The starting design is a helical minibinder of 92 residues, modelled against a patch of strands and loops on the glycine cleavage system H protein from Alphaproteobacteria.

Target sequence: MSIVRFNDNHQWVRLDGSEAVVGITDYAQTQLGEIVHVDLPQVGKRVEQAREVAAIESVKVANELLAPLSGEVTGVNTALNDDPAKINGDPMGKGWLFKLRLADAKEFDALLDEEAYKRFVNALGTTNL

Starting design: SYADYFEEEQLRIVERMGKRLAGIVKHYIKKNGLEDNEKVKELYKYLKEQAEEKVGEEFIKNGVDPKDKEGRQKAVDKLKEESIKLIKEAAN

Predicted starting complex, target first:
């Protein structure tokens, strides 16, 4: 049974056991605009929470992504190499970025649940999420 | 060549910015319905192949450290404008 949580950098994490799928939220893709390239991590790379793991490039901005959780990269969404705009169209589904095998389950437990994330986004002002 | 000018970390950024430039041009082509134009397709193939080298050369020409986000953004924006101009000319 999977659980989805969020951080204040507008990333979502879907956890099923020790494997997590990571992407950006609808709010984040709206703020970035049209995405033209992604730089995904290598499978097998070990990452630590809050260290750079990927990059998303839009027409207007380049944005480094920090690892939401510590772990080992177990998969990447190679479809984004040819069609990065999948992130704009379906950020919580087909627009997923990479997968982690989590090193520390406590890090996931500290993330925001959906209701807390919605309140966080609403506090940033008017939103279309 | 630009490869002798930069360290490994800087070269990875140059490669990334080349891919970004190519992606911006591809996006422009798609958004303007130019995907089936033969002259545009041939030009895009060339621009994509040259993108990383053009970025590296632009950084050297303007003294841009690839790790400087503001400087590299300005350099890539200039190359974007030049590339889109060429696409517009090929489309006409």
């Amino acid at each position: 049974m999977s659980i989805v949580r969020f951080n204040d950098n507008h990333q979502w994490v879907r956890l099923d056991g020790s494997e997590a799928v990571v992407g950006i939220t609808d709010y984040a893709q709206t703020q970035l605009g049209e995405i033209v390239h992604v730089d995904l991590p290598q499978v097998g790379k070990r990452v630590e929470q809050a260290r750079e793991v990927a990059a998303i490039e839009s027409v207007k901005v380049a944005n480094e992504l920090l690892a939401p959780l510590s772990g080992e990269v177990t998969g990447v969404n190679t479809a984004l190499n040819d069609d990065p705009a999948k992130i704009n169209g379906d950020p919580m589904g087909k627009g997923w970025l990479f997968k982690l095998r989590l090193a520390d389950a406590k890090e996931f437990d500290a993330l925001l649940d959906e209701e807390a994330y919605k309140r966080f986004v609403n506090a940033l002002g008017t939103t279309n999420l | 060549s630009y490869a002798d000018y930069f360290e490994e970390e800087q070269l990875r950024i140059v490669e990334r910015m080349g891919k970004r430039l190519a992606g911006i041009v591809k996006h422009y082509i798609k958004k303007n319905g130019l995907e089936d134009n033969e002259k545009v397709k041939e030009l895009y193939k060339y621009l994509k192949e040259q993108a990383e080298e053009k970025v590296g050369e632009e950084f050297i020409k303007n003294g841009v450290d690839p790790k400087d986000k503001e400087g590299r953004q300005k350099a890539v924006d200039k190359l974007k404008e030049e590339s889109i101009k060429l696409i517009k000319e090929a489309a006409n």

Helix 1 makes most of the contacts. Its Arg16 forms salt bridges with the target's Glu52, Glu57 and Glu64, and its Arg20 also pairs with Glu57. Farther along, its His27 lies against the target's Glu34, Val36 and Val59. From helix 3, Lys69 and Arg72 both reach the target's Glu64.

All structures and effects here come from computer prediction, with nothing measured in a lab. Each mutation is made in the binder, on the best design so far, called the current lead.

What does glutamine in place of Arg20, on helix 1, do to the starting design?

Result: The predicted effect is positive, and this mutant becomes the current lead. Glutamine gives up the salt bridge to the target's Glu57 and a hydrogen bond to the Val59 backbone, but still rests on Glu57 and bonds to the Ser58 backbone. It also touches the target's Ala62, while the binder's Lys19 gains a salt bridge to Asp39. A positive charge appears unnecessary at position 20.

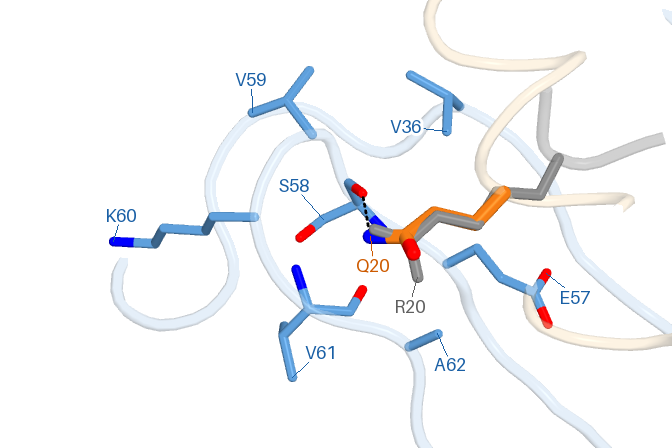
Glutamine (orange) in place of Arg20 (gray), with target residues including Glu57, Ser58 and Ala62 in blue. In every panel, a dashed line is a polar contact in that particular model; a bond that most other predictions lack is treated as absent in the text.

How does phenylalanine in place of His27, farther along helix 1, compare?

Result: The prediction is essentially unchanged, so the current lead stands. The new ring keeps touching the target's Glu34 and Val36 and adds Val59, but loses histidine's hydrogen bond to Glu34. The gain and loss may cancel.

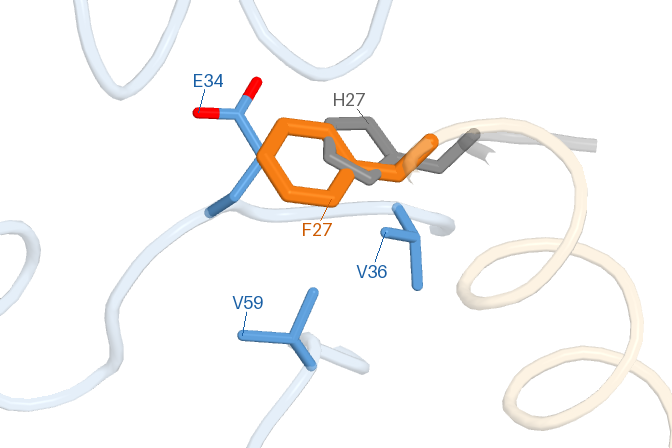
Phenylalanine in place of His27, beside the target's Glu34, Val36 and Val59.

What happens with lysine in place of Ile24, also on helix 1?

Result: The mutant is predicted to bind far worse. Isoleucine sits against the target's Val59, whereas the lysine mutant cannot be placed reliably on the target. A charge is probably costly at this nonpolar contact.

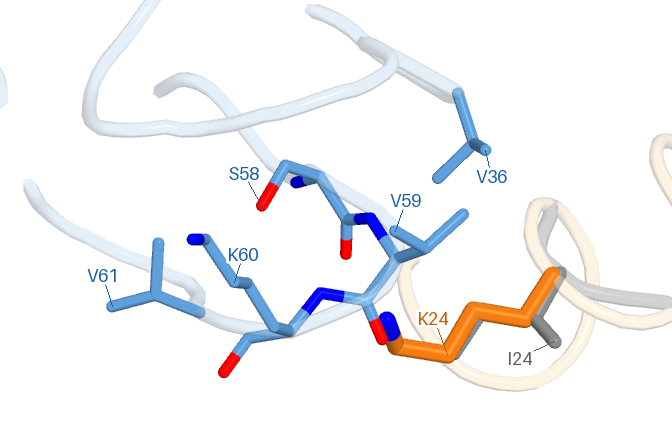
Lysine in place of Ile24, overlaid on the earlier design's pose near the target's Val36 and Val59.

And with leucine in place of Ile24?

Result: It comes out behind in the prediction. Leucine keeps the contact with the target's Val59 and adds Val36, but the binder's Arg72 loses its hydrogen bond to the Ala62 backbone. Leucine's different branching may shift how the binder sits.

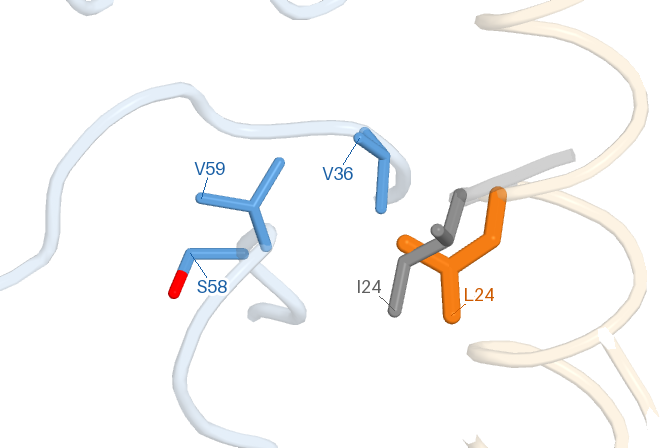
Leucine in place of Ile24, with the target's Val36, Ser58 and Val59.

What is the effect of histidine in place of Arg12, earlier on helix 1?

Result: This mutant is predicted to bind much more tightly, and His12 joins Gln20 in the current lead. Arginine has no stable partner, while histidine hydrogen-bonds to the target's Asp39. The binder's Arg16 also settles against Asp39 and trades its salt bridge with Glu52 for one with Glu57. The compact ring seems to put a hydrogen-bond donor where the carboxylate can use it.

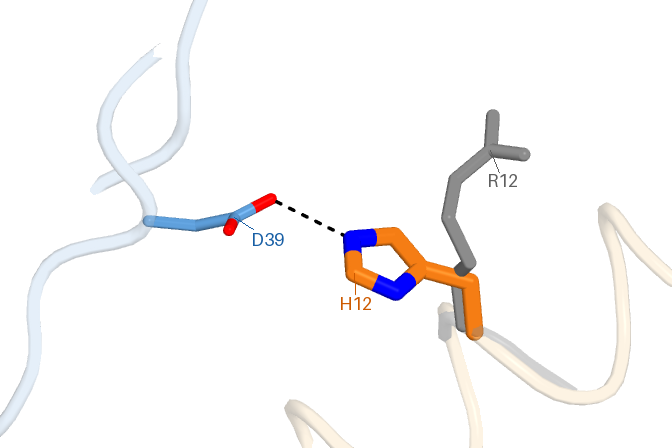
Histidine in place of Arg12 near the target's Asp39, with the old binder overlaid on the new pose.

How does histidine in place of Gln20 fare?

Result: The predicted effect is strongly negative. Glutamine lies on the target's Glu57 and bonds to the Ser58 backbone, but histidine yields no dependable binding arrangement. Its rigid ring may be unable to aim a donor at that backbone.

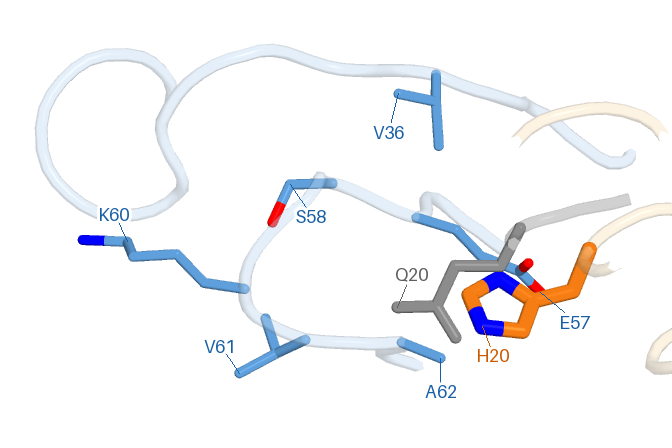
Histidine in place of Gln20, near the target's Glu57, Ser58 and Val61.

On helix 3, what follows from glutamine in place of Lys69?

Result: The mutant falls far behind in the prediction. The salt bridge to the target's Glu64 disappears, and glutamine only grazes Val61 and Asn63. The binder's His12 and Arg16 also move from the target's Asp39 toward Glu52, suggesting that Lys69 helps hold the wider interface in position.

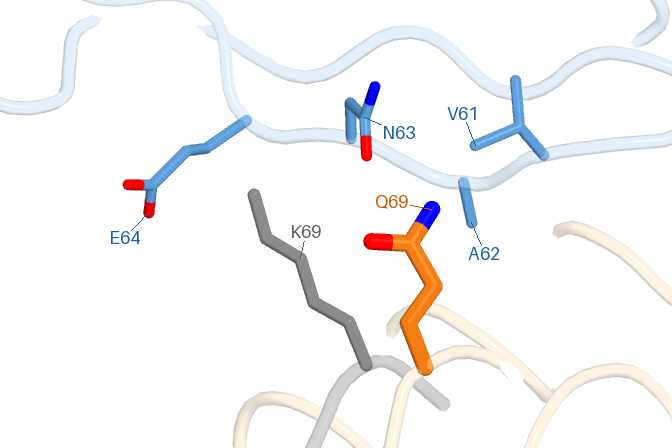
Glutamine in place of Lys69, with the target's Val61, Asn63 and Glu64.

What about asparagine in place of Gln20?

Result: It is predicted to bind much more weakly, and its position on the target is uncertain. Asparagine has glutamine's amide on a side chain one carbon shorter, so it plausibly falls short of the target's Ser58 backbone.

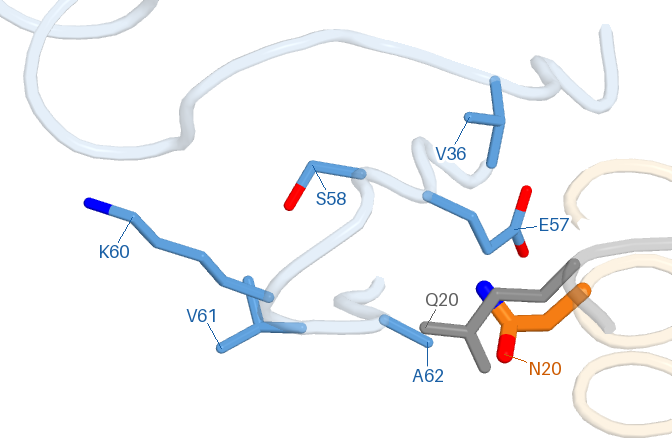
Asparagine in place of Gln20, near the target's Glu57, Ser58 and Val61.

How does the design respond to phenylalanine in place of Lys69?

Result: Predicted binding is far worse. No trustworthy model of the complex emerges, so the new contacts are unknown. Like glutamine, phenylalanine cannot form a salt bridge with the target's Glu64, which points to the lost charge as a shared cause.

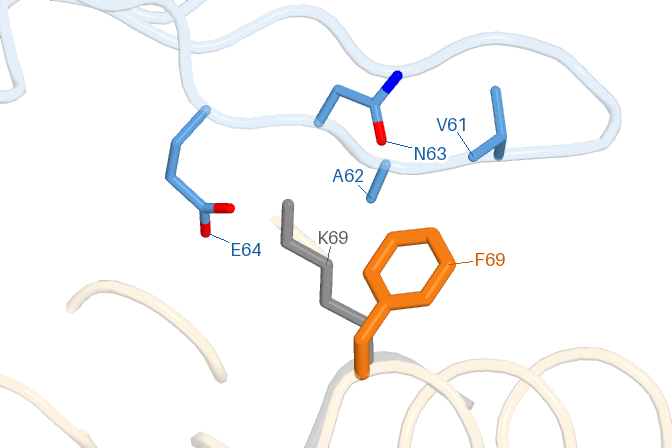
Phenylalanine in place of Lys69, overlaid on the earlier design's pose near the target's Asn63 and Glu64.

With His12 now present, what does phenylalanine in place of His27 do?

Result: It comes out ahead in the prediction, and the current lead now carries His12, Gln20 and Phe27. Both rings touch the target's Glu34 and Val59, so the contacts alone do not explain the gain. In this background, however, His27 has no hydrogen bond to Glu34 to lose, which may let a more hydrophobic ring pay off. A mutation that is neutral in one design can help in another.

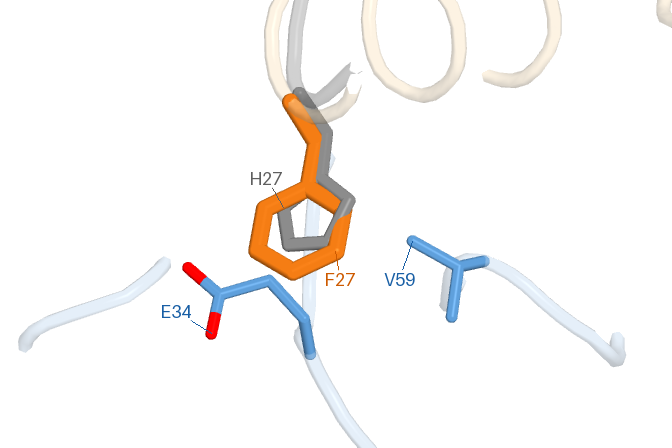
Phenylalanine in place of His27, beside the target's Glu34 and Val59.

What comes of glutamate in place of Phe27?

Result: The predicted effect is large and negative. Glutamate touches the target's Val36 but loses the ring's packing against Val59 and brings a negative charge close to Glu34. Repulsion probably contributes, and new salt bridges from the binder's Lys19 and Lys31 do not compensate.

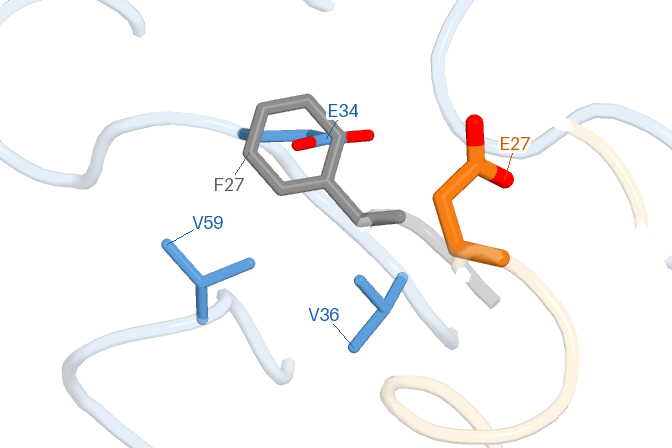
Glutamate in place of Phe27, with the target's Glu34, Val36 and Val59.

How does methionine in place of Gln20 compare with the current lead?

Result: This mutant is predicted to bind far more weakly. Methionine nestles against the target's Glu57 and Val61, but cannot make the hydrogen bonds that glutamine now forms with the backbone of Ser58 and Val61. Length without a polar tip appears insufficient.

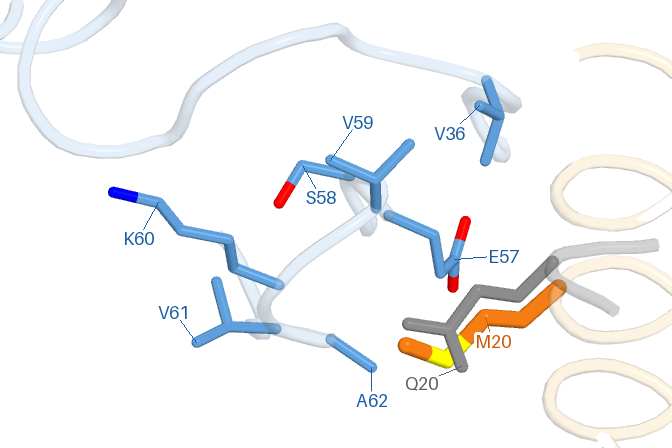
Methionine in place of Gln20, near the target's Glu57, Ser58 and Val61.

What happens with serine in place of Arg72, on helix 3?

Result: It comes out far behind in the prediction. Arginine pairs with the target's Glu64 and hydrogen-bonds to the Ala62 backbone, whereas serine, presumably too short, makes no lasting contact. The binder's His12 and Arg16 also lose their hold on Asp39.

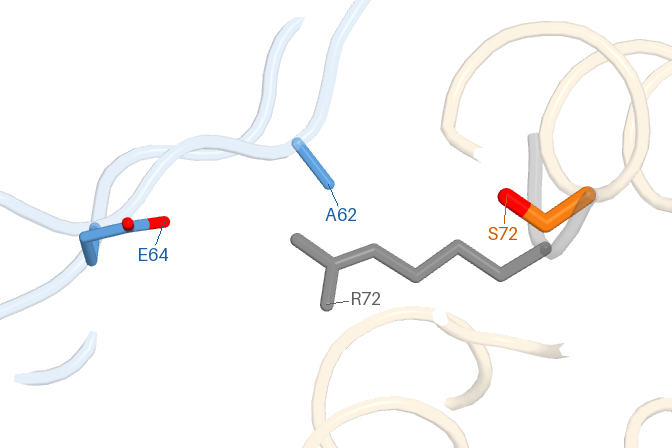
Serine in place of Arg72, with the target's Ala62 and Glu64.

What does aspartate in place of His12 do?

Result: The mutant is predicted to bind much worse. The hydrogen bond to the target's Asp39 is gone, and aspartate finds no steady partner. A charged carboxylate has no hydrogen to donate and is probably repelled by Asp39.

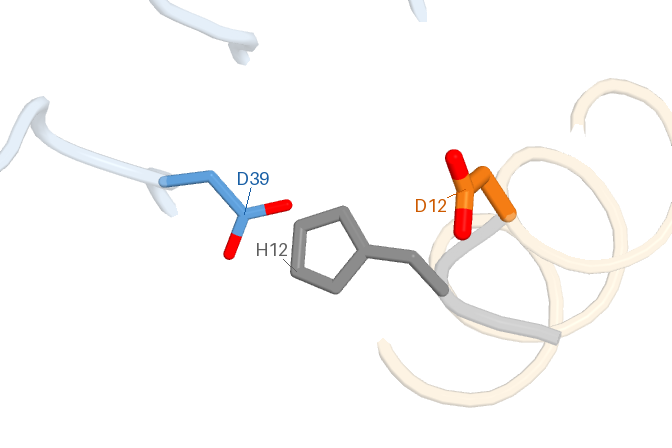
Aspartate in place of His12, with the target's Asp39.

How does tyrosine in place of Arg72 fare?

Result: The predicted effect is strongly negative. Tyrosine keeps neither the salt bridge to the target's Glu64 nor the bond to the Ala62 backbone, and settles on nothing else. With serine also far behind, arginine's charge and hydrogen bonding seem to matter more than bulk.

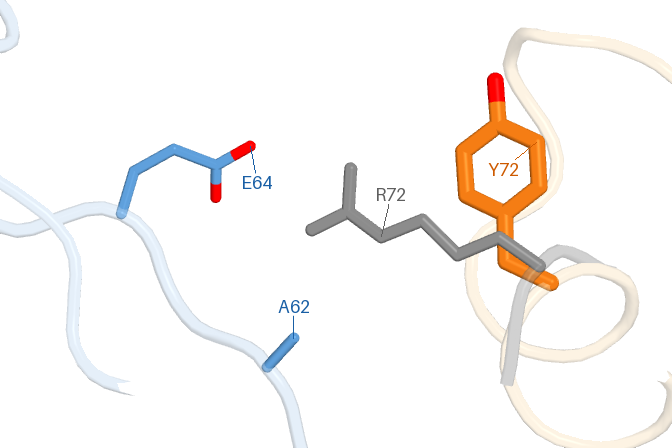
Tyrosine in place of Arg72, with the target's Ala62 and Glu64.

On helix 1, what is the effect of tyrosine in place of Met17?

Result: Predicted binding is far weaker, so methionine stays. Either residue touches the target's Ala62, but with tyrosine the binder's Lys69 loses its salt bridge to Glu64, and its His12 and Arg16 shift from Asp39 toward Glu52. The bulky ring may push the binder out of position.

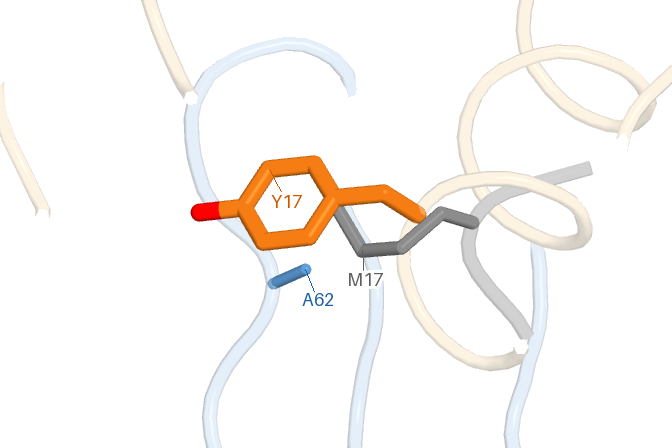
Tyrosine in place of Met17, beside the target's Ala62.

The best design overall has histidine in place of Arg12, glutamine in place of Arg20 and phenylalanine in place of His27. It is predicted to bind far better than the starting design, and its interface is modelled with confidence.

Final design: SYADYFEEEQLHIVERMGKQLAGIVKFYIKKNGLEDNEKVKELYKYLKEQAEEKVGEEFIKNGVDPKDKEGRQKAVDKLKEESIKLIKEAAN

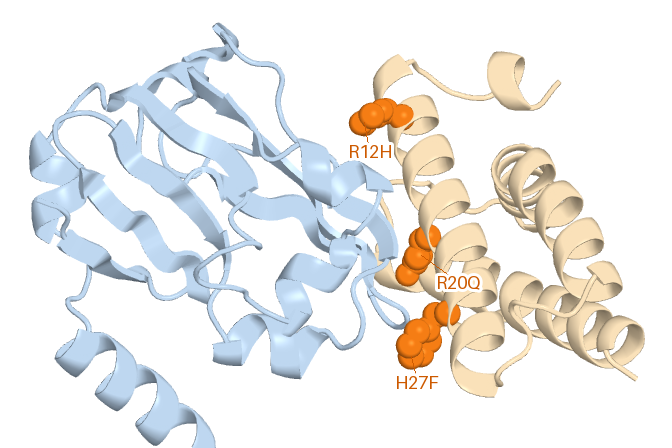
The whole final complex, with the target in pale blue, the binder in pale orange and the binder's His12, Gln20 and Phe27 as orange spheres.

Against this target, the predictions favor a binder that meets acidic side chains, exposed backbone and small nonpolar patches each with matching chemistry. On helix 1, that means histidine at position 12 for the target's Asp39, and glutamine at 20, long and flexible enough to hydrogen-bond to the backbone of Ser58 and Val61. Between them, the binder's Arg16 pairs with Glu57 and Glu64, although no mutant tests it directly.

The preferred nonpolar residues are methionine at 17 against the target's Ala62, isoleucine at 24 against Val59 and, with His12 present, phenylalanine at 27 against Glu34 and Val59. On helix 3, the predictions favor keeping the long, positive side chains of Lys69 and Arg72 for the target's Glu64.

They disfavor acidic residues at 12 or 27, neutral replacements at 69 or 72, a bulky tyrosine at 17, and lysine or even leucine at 24. At position 20, they argue against a side chain that is shorter, more rigid or nonpolar.